Q: The target is the tellurite resistance protein TerB from Azohydromonas, with the sequence: MSTDRDTDTPEAMARLIALLIVADTKLDPRELAMLDELDAFGRIGIERTEFMRVASELCEELGERLQQRPWLTLSERALIEAELQTVRDPARRRLVARLGAAVITADGRVQDSERVLFDHLLLRWGLTRADVSQAVREDGAGRAS

The starting antibody Fv, with heavy chain (HC) and light chain (LC) each numbered sequentially, is: VH: QVQLLESGAVLARPGTSVKISCKASGFTLENYYMHWVKQRPGQGLEWIGGNFLYLELAMYDPKFQGRVTITADTSTSTVFMELSSLRSEDTAVYYCARSRGFSFDYWGQGTLVTVSS VL: DIQMTQSPSSLSASVGDRVTITCKASQDISKKLSWYQQKPEKAPKSLIYYADNLADGVPSRFSGSGSGTDYTLTISSLQPEDFATYYCLQLYSLLSTFGGGTKVEIK

Here is the predicted structure of the unmutated complex.
Amino acid sequence: MSTDRDTDTPEAMARLIALLIVADTKLDPRELAMLDELDAFGRIGIERTEFMRVASELCEELGERLQQRPWLTLSERALIEAELQTVRDPARRRLVARLGAAVITADGRVQDSERVLFDHLLLRWGLTRADVSQAVREDGAGRAS
Amino acid sequence: QVQLLESGAVLARPGTSVKISCKASGFTLENYYMHWVKQRPGQGLEWIGGNFLYLELAMYDPKFQGRVTITADTSTSTVFMELSSLRSEDTAVYYCARSRGFSFDYWGQGTLVTVSS
Amino acid sequence: DIQMTQSPSSLSASVGDRVTITCKASQDISKKLSWYQQKPEKAPKSLIYYADNLADGVPSRFSGSGSGTDYTLTISSLQPEDFATYYCLQLYSLLSTFGGGTKVEIK
């Protein structure tokens, strides 16, 4: 059951990707550069400026919670579950997972707090790290230049 | 404190395999992209491949594809490189390295592999 | 895949000289490039990351610049300990590539 107006929309996908960005800290230019390199905005069907608006709104919405916690805890599971229910299409889920991986590894590593949230997303969507790895390899093979 | 300590020098015969190790301390191994780099005597640096364990993502330069495998044991915080079908041109120093921020920020001391008949 | 053309392959310089080393990528690599110094019988040492950021403990006479396909390492006033071989590395692709190296020798 959707908790938002619409499911499987570009905005729903953008909101989930933005959640992974803001769960740790502020919006990082390297994360945005990675999304540009992967044509993320084109692939999800949203303008870059609209994505930035979605991310900014999410930052404000979560701002009070993030002041005490640099990352979302499992105690906020109901909120996370509601957001995860906004994308149900298997292909869109794989795309969000692929782009989420790029975001959390943008500086060449992954932090433990980011792993917790991302592993939860994969579990709830029936995806594995191997599914993500395959998508990363497919992007690398298809990115001739 | 981050440290990468490689295994000792190896003498091997052509056609055999070698497996060398890189013990990591001061960081969680599986959270980082780990690399192996080859340097023949008097020659430049050559990237062999790497493995980002969290994403189960192993990538190899085409020149080594099919002959190299990069694995790890997270319980001992050790990365391995196995190179098979050894040739004389595989005589080189092999470095392990950790990447972060689009740089190899820490390197092992190097392992000399000598391939001779 | 991505080719890194590093030049010059060697140069001779005196203490106090300004030294410039370049790397050209076969495609835009979005500043995902790093510079290393290697002395004989030693592991490489990180100098510059993400094209223009000085690694910890590296003297301020080293600097990096560039974007797109063209990148430069500059040593503003060469010191005796700077005679070494220098390498660039692209980390844009999952298949990383080193430049061929530049040996900086005493004149």

A: Every structure and binding effect described here is a computed prediction; none is measured.

Q: The first mutant combines HC Y33L and HC F102Y. HC Tyr33 grazes target Gly108, and HC Phe102 rests on target Ala106. What does the pair do to the interaction?

A: It is predicted to tighten it, and this mutant becomes the template. HC Leu33 forms a backbone-to-backbone hydrogen bond with target Gly108. HC Tyr102 packs against target Arg30, Ala106 and Asp107, and hydrogen-bonds to the Ala106 backbone. HC Phe52 also meets target Gly108, while HC Tyr32 loses its hydrogen bond to target Arg109. A closer fit around this loop probably helps, though neither mutation can be credited alone.

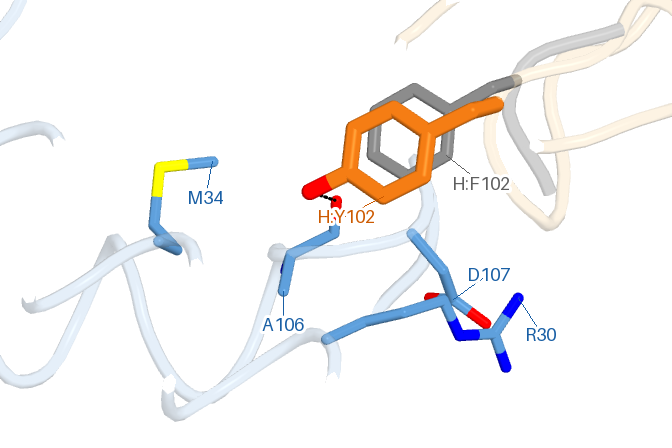
HC F102Y near target Arg30, Ala106 and Asp107, with the old side chain gray, the new one orange and target residues blue. Dashes in these pictures mark polar contacts in a single prediction; only those that persist from model to model count as bonds in the text.

Q: LC Lys32 forms a salt bridge with target Glu37, and LC Tyr92 lies against target Glu37 and Arg143. How do LC K32T and LC Y92N together change binding?

A: They erode predicted binding, so the template stays. LC Thr32 has no lasting contact, and LC Asn92 only brushes target Glu37. Losing both the charge pair and the ring's packing is the likely cost, in unknown shares.

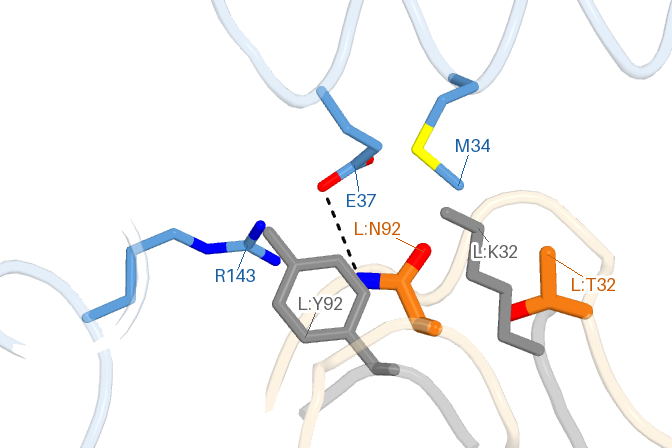
LC K32T and LC Y92N with target Met34, Glu37 and Arg143.

Q: HC Ser99, in CDR-H3, just reaches target Asp107 and Gly108. How does HC S99M alter recognition?

A: Recognition improves in the prediction, and the mutation joins the template. HC Met99 packs against target Gly108, and HC Leu33 now does too. Glycine leaves its backbone exposed, and the longer, flexible methionine plausibly covers surface that serine cannot.

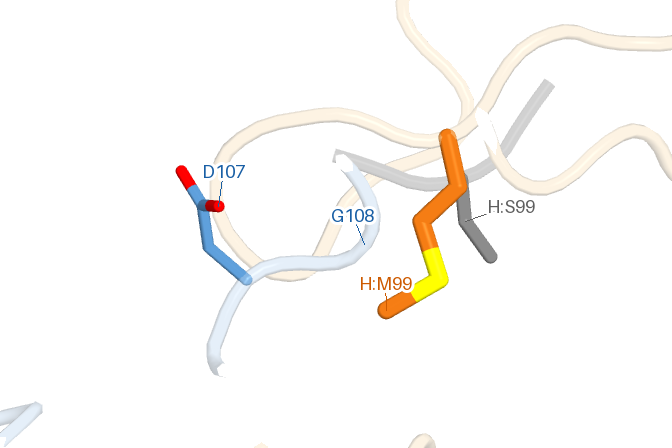
HC S99M beside target Asp107 and Gly108.

Q: HC Tyr32 leans on target Arg109, and LC Ser30 skims target Glu37. With HC Y32E and LC S30N, is binding impaired, preserved or enhanced?

A: It is predicted to be severely impaired, and neither mutation is kept. The mutant cannot be placed reliably on the target, so its contacts are unknown. Glutamate might seem a natural partner for arginine, but removing the ring may cost more than a charge offers. The LC mutation could also contribute.

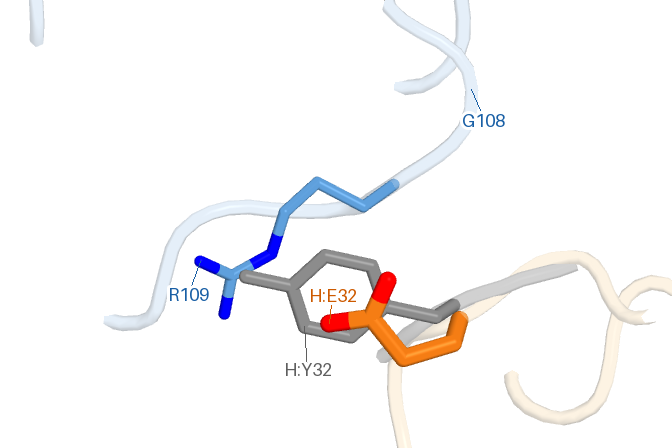
HC Y32E with target Gly108 and Arg109.

Q: HC Arg100 presses against target Arg109, bringing like charges together. Following HC R100S, how does the binder compare with the template?

A: It is expected to bind better, and becomes the new template. HC Ser100 only lightly touches target Asp107 and Arg109, so relief of repulsion is the likely gain. HC Met99 now packs on target Asp107, and the backbones of HC Tyr102 and HC Ala58 hydrogen-bond to target Asp107 and Arg137, respectively. Some CDR-H2 contacts lapse, including those of HC Glu56 with target Arg129 and Ser133.

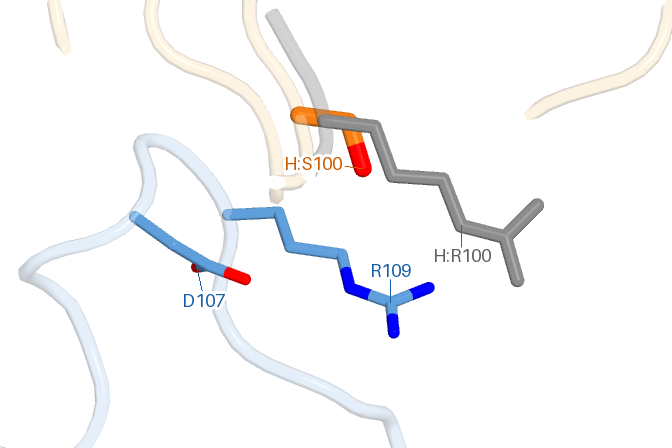
HC R100S next to target Asp107 and Arg109.

Q: HC Gly101 hydrogen-bonds to target Asp107 through its backbone. Would HC G101S be an upgrade?

A: It is more of a wash in the prediction, and is not adopted. HC Ser101 keeps the same bonds, which need no side chain, and HC Tyr54 picks up a contact with target Thr105.

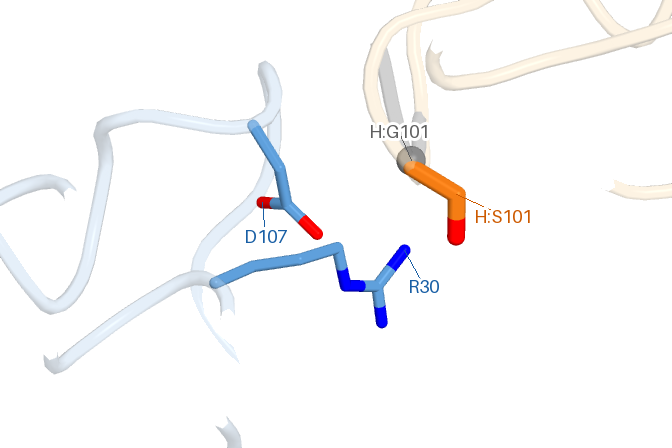
HC G101S with target Arg30 and Asp107.

Q: The backbone of HC Ala58, in CDR-H2, bonds to target Arg137. What does HC A58V do to the interaction?

A: Nothing notable; the modelled interaction holds, and the template stands. HC Val58 retains the bond, and HC Leu57 settles against target Ser133. The extra bulk apparently adds little to a backbone contact.

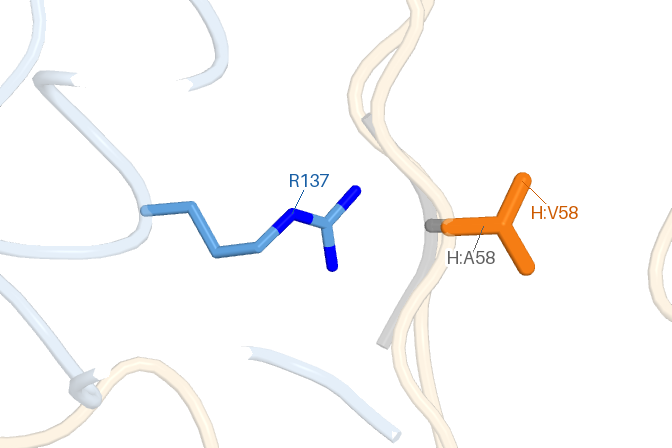
HC A58V near target Arg137.

Q: How does binding change when HC A58V and HC G101S are combined, at those backbone links to target Arg137 and Asp107?

A: Predicted binding stays about as it is, and the pair is left out. HC Ser101 keeps its bonds and HC Leu57 again meets target Ser133, but HC Val58 now only grazes target Arg137. The two neutral mutations show no joint benefit.

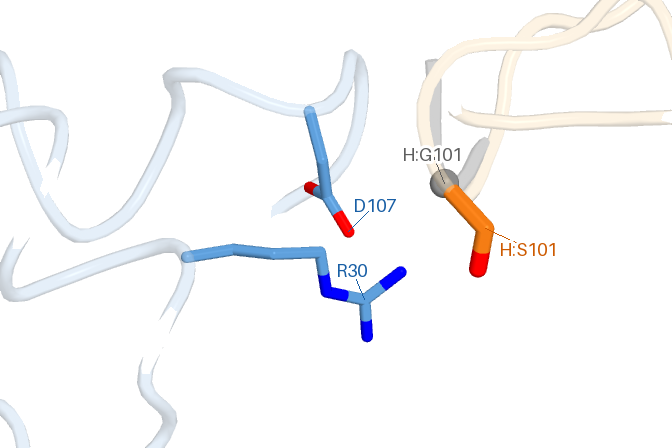
HC G101S in the double mutant, with target Arg30 and Asp107.

Q: In the current template, LC Tyr92 of CDR-L3 packs against target Arg143 and hydrogen-bonds with it. How does LC Y92K alter recognition?

A: Computed recognition is essentially unchanged, so tyrosine stays. LC Lys92 gives up target Arg143 and forms a salt bridge with target Glu37. One interaction seems to compensate for the other.

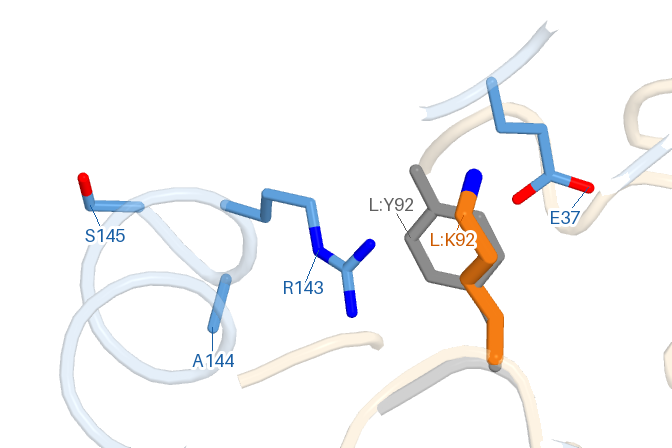
LC Y92K among target Glu37, Arg143, Ala144 and Ser145.

Q: LC Tyr50, in CDR-L2, lies against target Arg30. Does LC Y50H impair, preserve or enhance binding?

A: It impairs predicted binding and is dropped. LC His50 scarcely reaches target Arg30, suggesting that the smaller ring covers the arginine poorly. HC contacts also shift: Met99 loses its packing on target Asp107 and Tyr102 its backbone bond there, while Glu56 regains target Arg129 and Ser133.

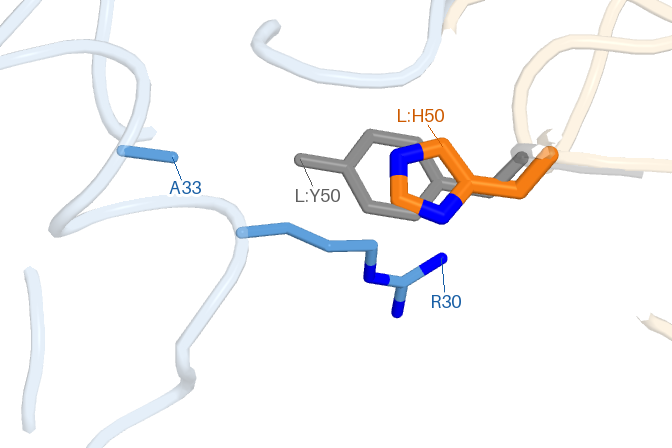
LC Y50H with target Arg30 and Ala33.

Q: HC Tyr32, in CDR-H1, still rests on target Arg109. After HC Y32L alone, how does the binder compare with the template?

A: It is predicted to bind far worse, so tyrosine is retained. HC Leu32 still packs on target Arg109. HC Met99 loses target Asp107 and a few hydrogen bonds appear elsewhere, which hardly explains so large a drop. An aromatic ring can attract arginine's flat, charged head as leucine cannot, an inference that also fits the glutamate mutant.

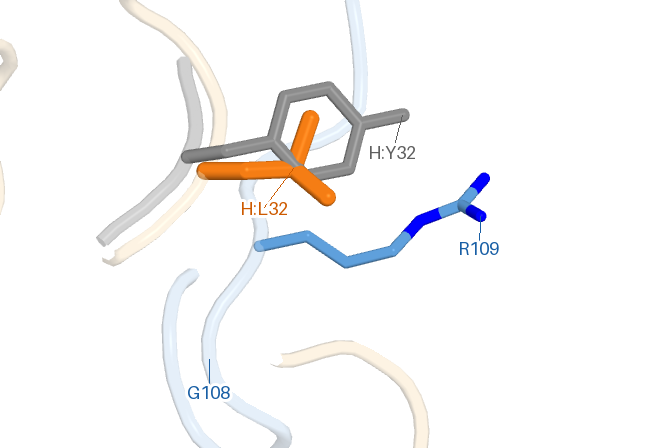
HC Y32L beside target Gly108 and Arg109.

Q: HC Asn31 packs on target Val110, pairs backbones with it, and hydrogen-bonds to target Asp112 and Arg115. Would swapping in HC N31S be an upgrade?

A: The prediction is about even, and the template is unchanged. HC Ser31 keeps the backbone bond and the bond to target Arg115. The lost Val110 packing and Asp112 bond on the target appear dispensable.

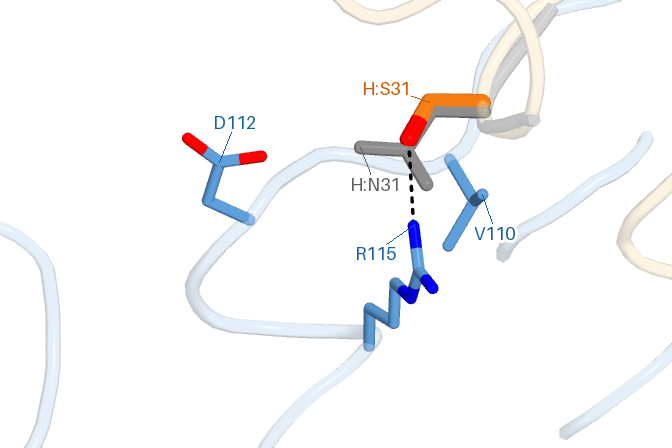
HC N31S with target Val110, Asp112 and Arg115.

Q: HC Tyr54, in CDR-H2, sits among target Val110, Arg115, Asp119 and Arg129, hydrogen-bonding to Asp119. What does HC Y54V do to the interaction?

A: It greatly loosens the modelled interaction and is not kept. HC Val54 packs only on target Arg115, with a backbone bond to target Arg129, and HC Gly101 loses a bond to target Asp107. Valine is probably too short to fill the site, and has no hydroxyl to offer the aspartate.

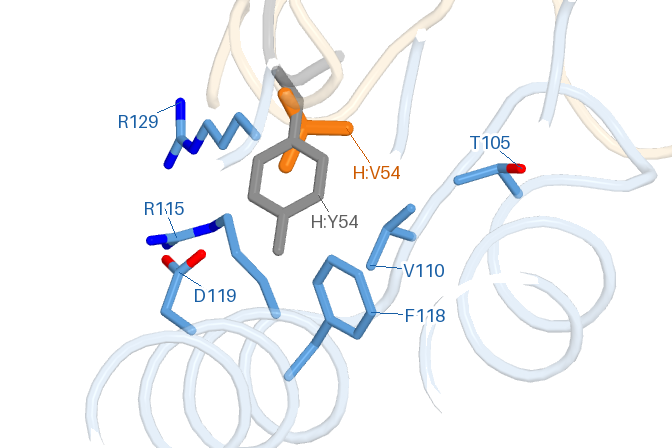
HC Y54V among target Thr105, Val110, Arg115, Phe118, Asp119 and Arg129.

Q: HC Thr28 makes glancing contact with target Arg115. How does HC T28S change binding?

A: It leaves predicted binding much as is, and threonine remains. HC Ser28 makes no persistent contact, so this edge position seems to contribute little.

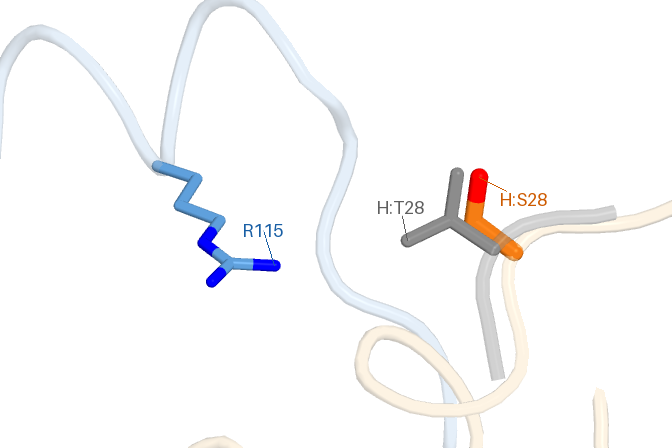
HC T28S near target Arg115.

Q: LC Ser93 brushes target Gly140. How does LC S93T alter recognition?

A: Recognition is predicted to stay about the same, and the mutation is not carried forward. LC Thr93 packs on target Ala141, apparently too small a gain to matter.

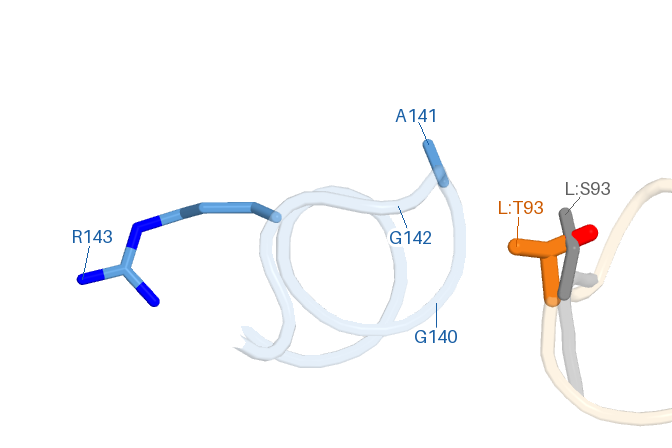
LC S93T alongside target Gly140, Ala141, Gly142 and Arg143.

Q: Which design is best overall?

A: The template carrying HC Y33L, S99M, R100S and F102Y. It is predicted to bind far better than the starting design, with a confidently modelled interface. Its sequence is: VH: QVQLLESGAVLARPGTSVKISCKASGFTLENYLMHWVKQRPGQGLEWIGGNFLYLELAMYDPKFQGRVTITADTSTSTVFMELSSLRSEDTAVYYCARMSGYSFDYWGQGTLVTVSS VL: DIQMTQSPSSLSASVGDRVTITCKASQDISKKLSWYQQKPEKAPKSLIYYADNLADGVPSRFSGSGSGTDYTLTISSLQPEDFATYYCLQLYSLLSTFGGGTKVEIK

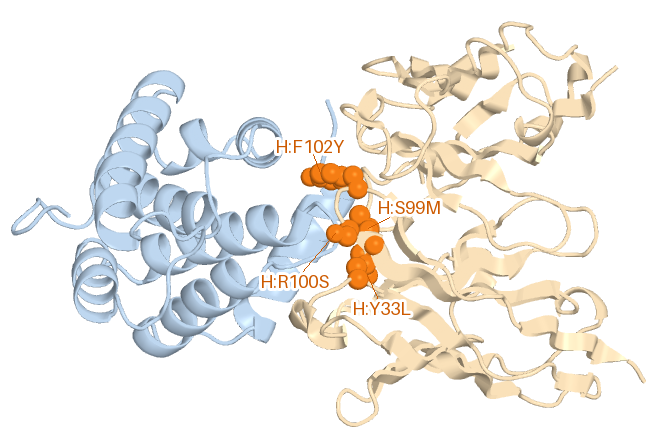
The whole final complex, with the target pale blue, the binder pale orange and side chains that differ from the start as orange spheres.

Q: What does this target want from a binder?

A: The predictions favor a close fit around the target's Ala106 to Val110 stretch. HC positions 31, 33, 101 and 102 supply backbone hydrogen bonds there. Methionine at HC 99 adds packing, leucine at HC 33 and tyrosine at HC 102 are favored as a pair, and a small neutral residue at HC 100 suits the neighborhood of target Arg109.

They also favor tyrosines against the target's arginines: HC Tyr32 on Arg109, HC Tyr54 between Arg115 and Arg129 with its bond to Asp119, and LC Tyr50 on Arg30. Opposite charges pair HC Glu30 with target Arg115 and Arg129, and LC Lys32 with target Glu37, though neither is tested alone. LC 92 accepts tyrosine or lysine, and conservative swaps at HC 28, 31, 58 and 101 or LC 93 matter little.

The predictions argue against a positive charge at HC 100, against smaller side chains in place of the tyrosines at HC 32, HC 54 and LC 50, and against trimming LC Lys32 and LC Tyr92 together.